# Fitting a minibinder to a dinitrogenase iron-molybdenum cofactor protein

How do you cover an oily patch that sits among charged and polar side chains? This site on the dinitrogenase iron-molybdenum cofactor protein mixes phenylalanine, leucine and proline with arginines and glutamines. A binder must bury nonpolar surface while leaving polar groups with partners or access to water.

The target sequence is: MKIAVPSADDRGLDSEVGRHFGRVPYYTIVSVEDDAIKEVEVVRNPFIEHQPGQIPSFLRQKGVDVIIAYGVGRRAREFFNALGISVITGAYGKVGEVVESYIRGSIRTDESWEEGPEFHRHKMGKGSRKCRDIW

The 92-residue starting minibinder is: GDDDDNGKFLRIRASPRLARLIRRYHRRHPELFGEFGNQLFDSVVYRGRRYYFIIFYDPRRPNDPFVIFYSEDPDITEEEAQRILEAFLEAQ

Modelled complex:
Amino acid sequence: MKIAVPSADDRGLDSEVGRHFGRVPYYTIVSVEDDAIKEVEVVRNPFIEHQPGQIPSFLRQKGVDVIIAYGVGRRAREFFNALGISVITGAYGKVGEVVESYIRGSIRTDESWEEGPEFHRHKMGKGSRKCRDIW
Amino acid sequence: GDDDDNGKFLRIRASPRLARLIRRYHRRHPELFGEFGNQLFDSVVYRGRRYYFIIFYDPRRPNDPFVIFYSEDPDITEEEAQRILEAFLEAQ
């Protein structure tokens, strides 16, 4: 299983999770086998200004099965899901701690990411946004 | 990007004609279908609008491709999306 974590720098497991999945300089790609980290690869984000679907397609071609991020907008989540990539939102802190917590099934998330200026459409409509996720 | 949910996603089963065009495109440009040879992301401008799509093509099942298609126009139909894809592929 491969897990991608949008990362603020190139320090891999010691990096911080970035706030926006597509506006980070790096992705830390973690290979997990038998509930243990087996390999860590750090890749540079190749896109200065990405188009819809570019980053999901890039990560799919790296063999990513799961993205663990802080903020991922609805359109991006739909692209990830269409590619068979599971999305965990609201993750924060050290990449390594987040991945280990996910492996243990104990990951803690901050749901306030949707209220950030990059992600919300309407403050008054926050609680009803899930009704717009259709396929 | 930003959270823009004005658009529409369509999952398009390829018509026989679209499937033939996809197979031809894969045959001519296999390098464009990624490391595993089965997925192409691209976009096209059609009548002044840009549309984004991911073509899924398995050469072991050449008659069963499909497309995830995204349009910023929420009123787009599957028939229109299929015409746009055919026009794109015919130009290739």

All structures and outcomes here come from computation rather than measurement. The binder presents four strands and an acidic N-terminal loop to the target. Each variant is compared with the working design, initially the starting sequence. Residues belong to the binder unless marked as the target's.

## Variant 1: D2E

Does a longer acid in the N-terminal loop matter?

Prediction: Computed affinity is essentially unchanged. D2 grazes target R75, while glutamate grazes target E118. Neither is firmly engaged, and D2 stays.

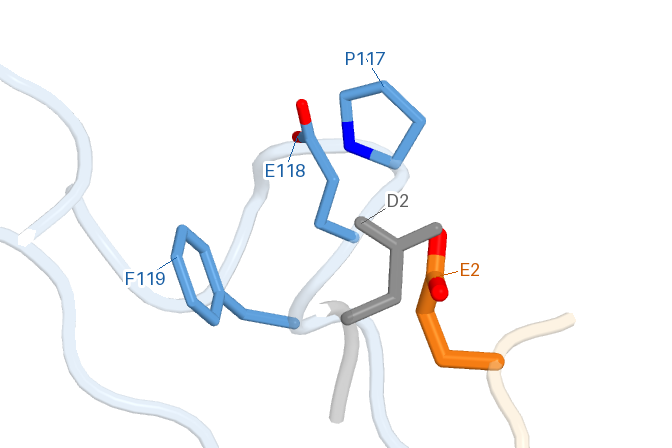
D2E near target P117, E118 and F119, with the old binder overlaid on the new pose (old side chain gray, new orange, target residues blue). Dashes in these pictures mark polar contacts in a single prediction; the discussion ignores those that don't recur across predictions.

## Variant 2: D3K/F9Q

What about reversing a loop charge and putting glutamine in the first strand?

Prediction: The pair is computed to be strongly unfavorable. F9 lies against target R75, E78 and F79, while D3 skims target G73, R74 and R75. The variant cannot be placed reliably. Lost packing and charge repulsion are both plausible causes.

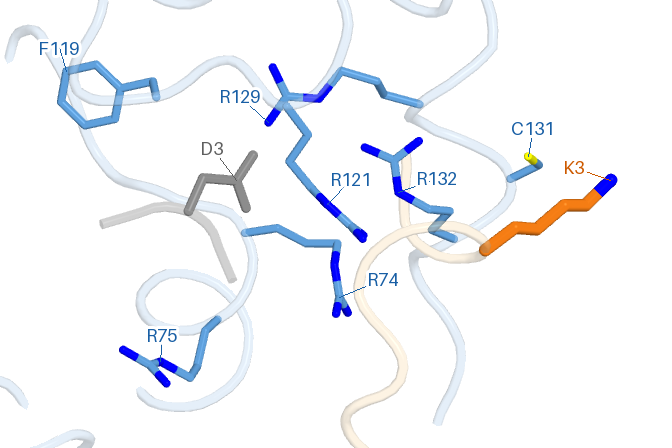
D3K overlaid on the earlier design's pose, near target R74, R75 and R121.

## Variant 3: F9Y

What does adding a hydroxyl to F9 do?

Prediction: It is expected to reduce affinity. Phenylalanine meets target R75, E78 and F79, but tyrosine yields no dependable pose. Burying a polar group there may be costly.

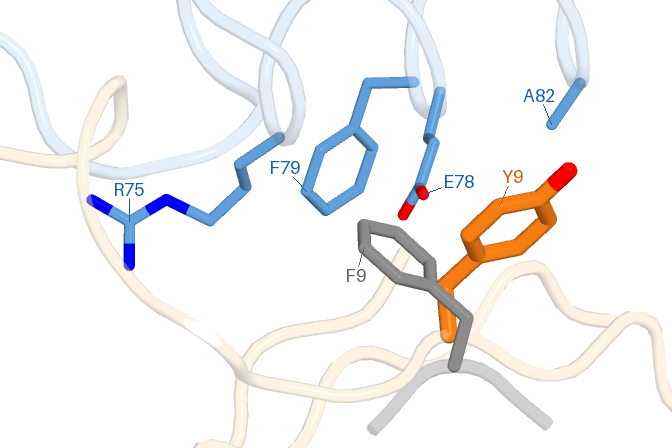
F9Y beside target R75, E78, F79 and A82.

## Variant 4: R11K/F56L

How do smaller side chains in the first and third strands fare?

Prediction: This variant is predicted to bind more tightly and becomes the working design. R11 has no consistent partner, whereas lysine brushes target A82. Leucine retains phenylalanine's contact with target L83. Elsewhere, Q39 gains a hydrogen bond to target R60, and I68 reaches target F79 and L83. The sheet may sit closer, though neither replacement can take individual credit.

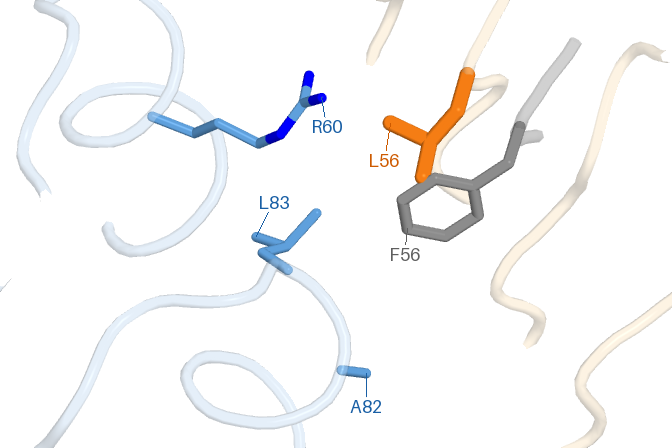
F56L with target R60, A82 and L83.

## Variant 5: F41Y

What does a hydroxyl do on the second strand's F41?

Prediction: Modelled affinity is higher, and Y41 is carried forward. The ring still covers target P52, G53, Q54 and S57, and a new hydrogen bond to the target's P52 backbone probably helps. D2 and D3 also gain hydrogen bonds, to target R75 and H20 respectively.

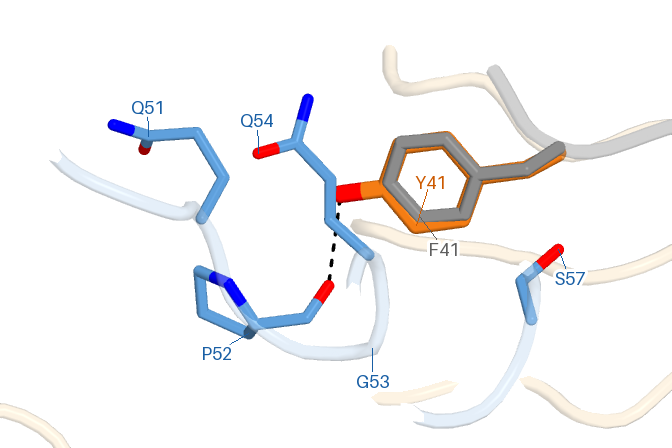
F41Y against target Q51, P52, G53, Q54 and S57.

## Variant 6: G7N

What happens when a loop glycine acquires a side chain?

Prediction: The variant is predicted to bind more weakly. A light contact shifts from target R74 to R75. D4 gains a salt bridge with target R74, but D2, D3 and D5 lose hydrogen bonds. Glycine's flexibility may let the loop make those bonds.

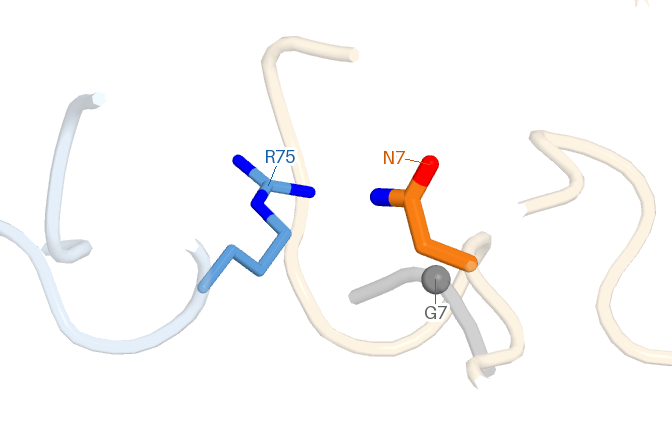
G7N near target R75.

## Variant 7: D2E

Does glutamate behave differently in the updated working design?

Prediction: Expected affinity holds steady. D2's backbone hydrogen bond to target R75 gives way to a hydrogen bond with target H50, apparently an even trade. D2 remains.

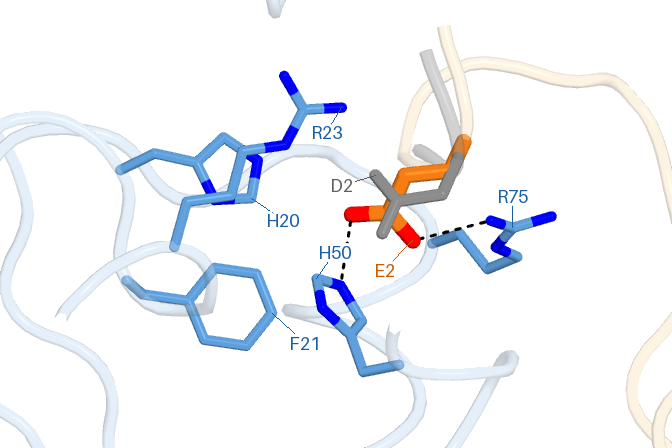
D2E among target H20, H50 and R75.

## Variant 8: Q39A

What follows from trimming the second strand's glutamine to alanine?

Prediction: Computed affinity is lower. Q39's side chain hydrogen-bonds to target S57 and R60 and leans on target R60 and Q61. Alanine keeps only the backbone bond to target Q61, suggesting that the amide's reach matters. D3 also loses its bond to target H20.

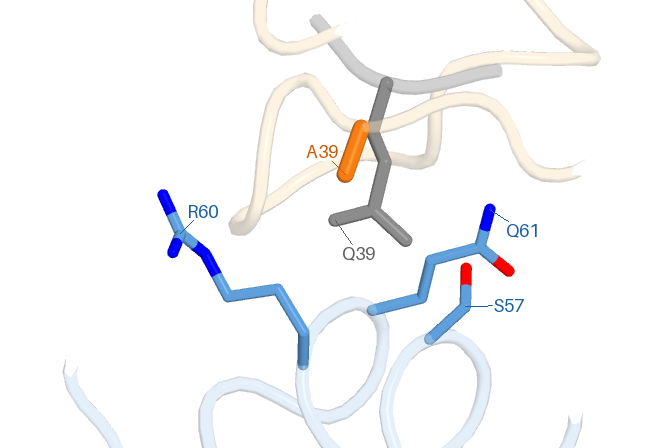
Q39A facing target S57, R60 and Q61.

## Variant 9: F9K

How does a positive charge fare at position 9?

Prediction: Lysine is expected to reduce affinity sharply. No reliable pose replaces phenylalanine's fit against target R75, E78 and F79. Although target E78 offers an opposite charge, lysine probably suits the neighboring nonpolar surface poorly.

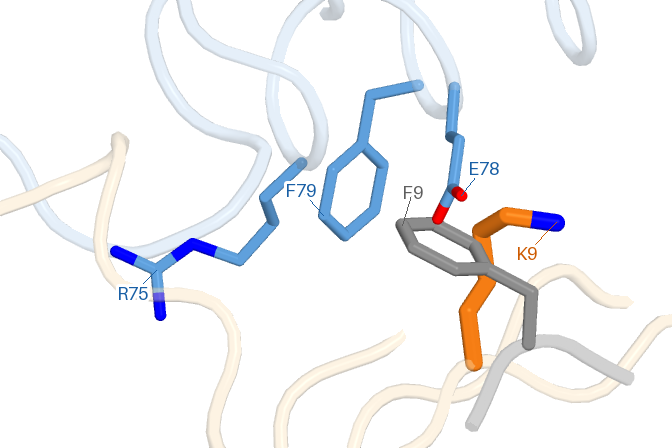
F9K with target R75, E78 and F79.

## Variant 10: F9V

And a small, branched side chain in the same place?

Prediction: Valine is computed to be favorable and joins the working design. It gives up target R75 but keeps target E78 and F79. The G7 backbone now hydrogen-bonds to target R74, and K11 to the target's A82 backbone. A compact, strand-friendly hydrophobe may let its neighbors approach.

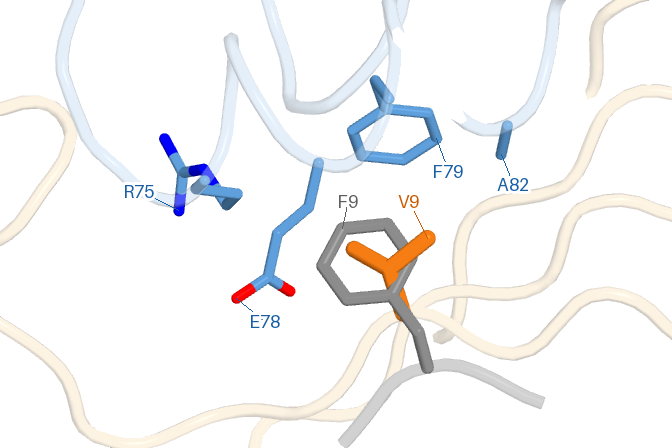
F9V beside target R75, E78, F79 and A82.

## Variant 11: D2L

What if loop position 2 turns nonpolar?

Prediction: Modelled affinity is about the same, so D2 stays. Both residues bond to target R75 through their backbone, which needs no particular side chain.

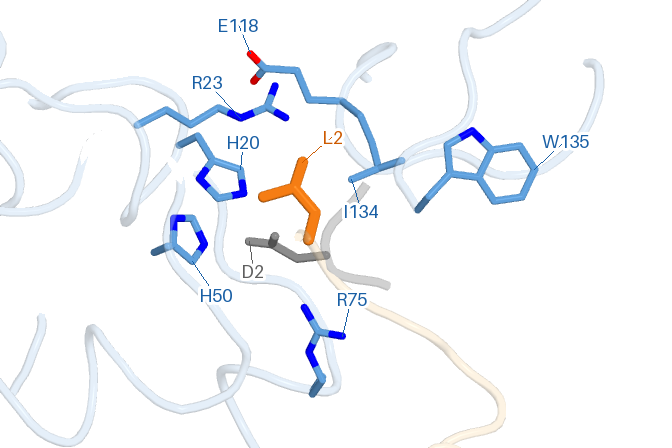
D2L near target H20, H50 and R75.

## Variant 12: L56I

Does the branch point matter at this third-strand position?

Prediction: The replacement is computed to be neutral, and L56 is retained. Isoleucine keeps target L83 and adds target R60, while Y41 picks up packing with target P52. Extra contacts need not raise predicted affinity.

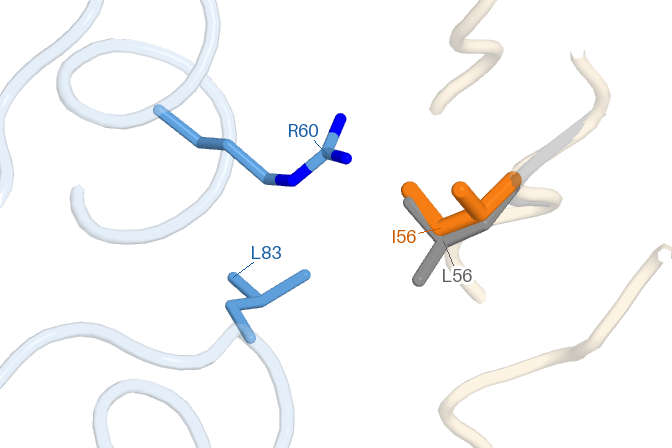
L56I with target R60 and L83.

## Variant 13: Y52N

How does a short amide compare with the third strand's Y52?

Prediction: Weaker binding is expected. Tyrosine rests on target Q51 and P52 and hydrogen-bonds to the former. Asparagine, apparently too short, keeps only target P52. K11's bond to target A82 also disappears.

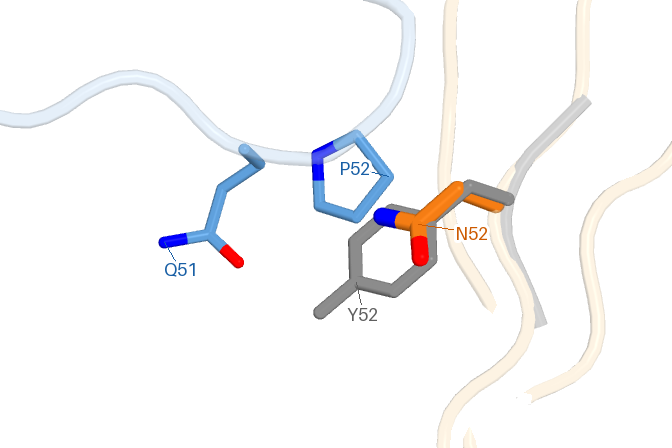
Y52N beside target Q51 and P52.

## Variant 14: V9A/L56Y

What if one strand position shrinks while another grows?

Prediction: Modelled affinity is much lower. Alanine keeps target E78 but loses target F79, while tyrosine keeps target L83 and adds target R60. Despite some new packing elsewhere, K11 and Q39 lose hydrogen bonds. A gap at 9, crowding at 56, or both could be responsible.

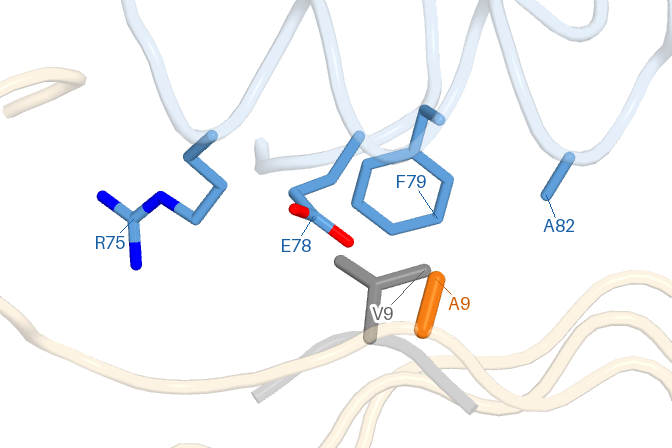
V9A facing target R75, E78, F79 and A82.

## Variant 15: D3E/N38P

What do a longer acid and a proline do in the loops?

Prediction: Together they leave expected affinity level, and neither is kept. D3 skims the target around R75, and N38 grazes target Q61. Their replacements make no lasting contacts, suggesting those light touches contribute little.

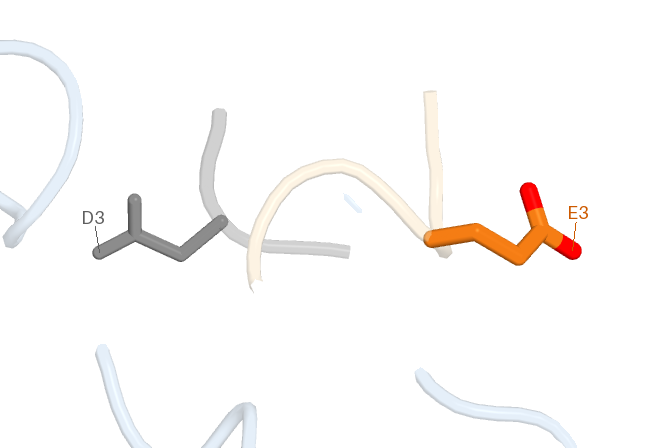
D3E with the old binder overlaid on the new pose and no target residue close enough to draw.

## Variant 16: I54P

How does proline fare within the third strand?

Prediction: This variant is predicted to bind far more weakly. I54 spans target S57, F79 and L83, while proline reaches only target F79, and Q39 loses a hydrogen bond to target S57. Lacking a backbone NH, proline may also distort the sheet.

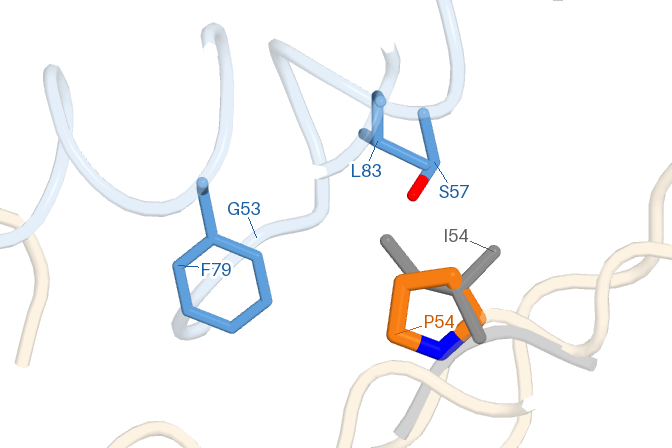
I54P with target G53, S57, F79 and L83.

## Variant 17: Y41W

What does a larger ring do at position 41?

Prediction: Computed affinity hardly moves, and Y41 stays. Tryptophan preserves the hydrogen bond to the target's P52 backbone and the contacts with target G53, Q54 and S57, adding target Q51. Its ring NH plausibly stands in for the hydroxyl.

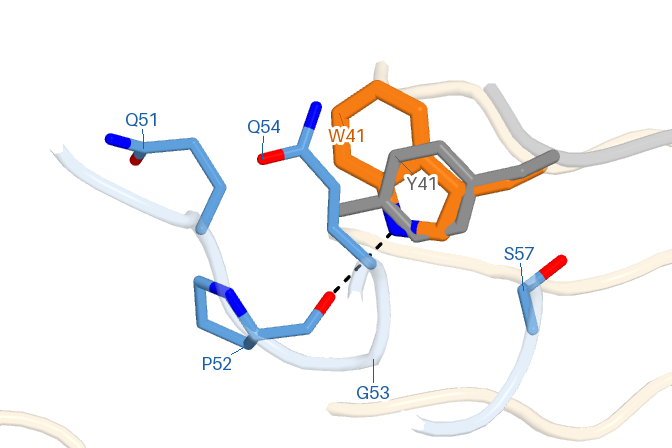
Y41W against target Q51, P52, G53, Q54 and S57.

## Variant 18: Y41L

What about an aliphatic side chain there?

Prediction: Leucine is computed to be highly unfavorable. It keeps target G53 and Q54 but loses target S57 and the bond to target P52. Q39 and I54 lose packing too. Both the ring and its hydrogen-bond donor probably matter.

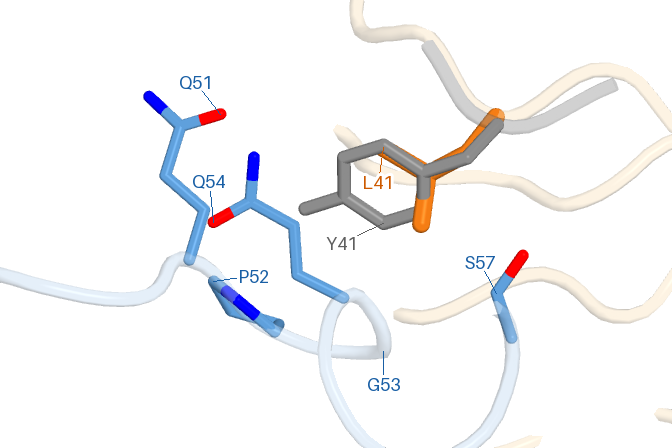
Y41L beside target Q51, P52, G53, Q54 and S57.

## The resulting design: F9V/R11K/F41Y/F56L

Variant 10 is the best overall, with a confidently modelled interface and much higher predicted affinity than the start.

Its sequence is: GDDDDNGKVLKIRASPRLARLIRRYHRRHPELFGEFGNQLYDSVVYRGRRYYFIILYDPRRPNDPFVIFYSEDPDITEEEAQRILEAFLEAQ

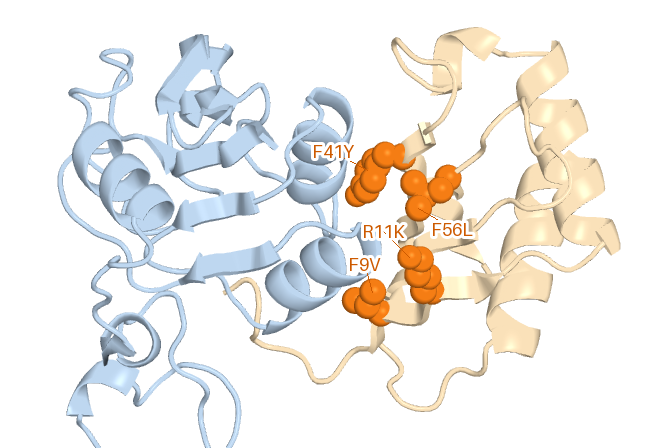
The final complex, with the target pale blue, the binder pale orange and side chains that differ from the start as orange spheres.

## What this target wants

The predictions favor a nonpolar sheet face over target F79, A82 and L83, supplied by V9, I54, L56 and the untested I68 and Y70. Compact valine does best among the residues tried at 9, and leucine or isoleucine serves at 56.

Along the target's Q51 to Q61 stretch, they favor packing combined with hydrogen bonds: glutamine at 39, tyrosine at 52, and an aromatic donor, tyrosine or tryptophan, at 41. In the loop near target R74 and R75, glycine is preferred to asparagine at 7, while position 2 is tolerant.

The predictions argue against polar or charged groups at 9, proline at 54, the V9A/L56Y pair, and shorter side chains that give up the hydrogen bonds at 39, 41 or 52.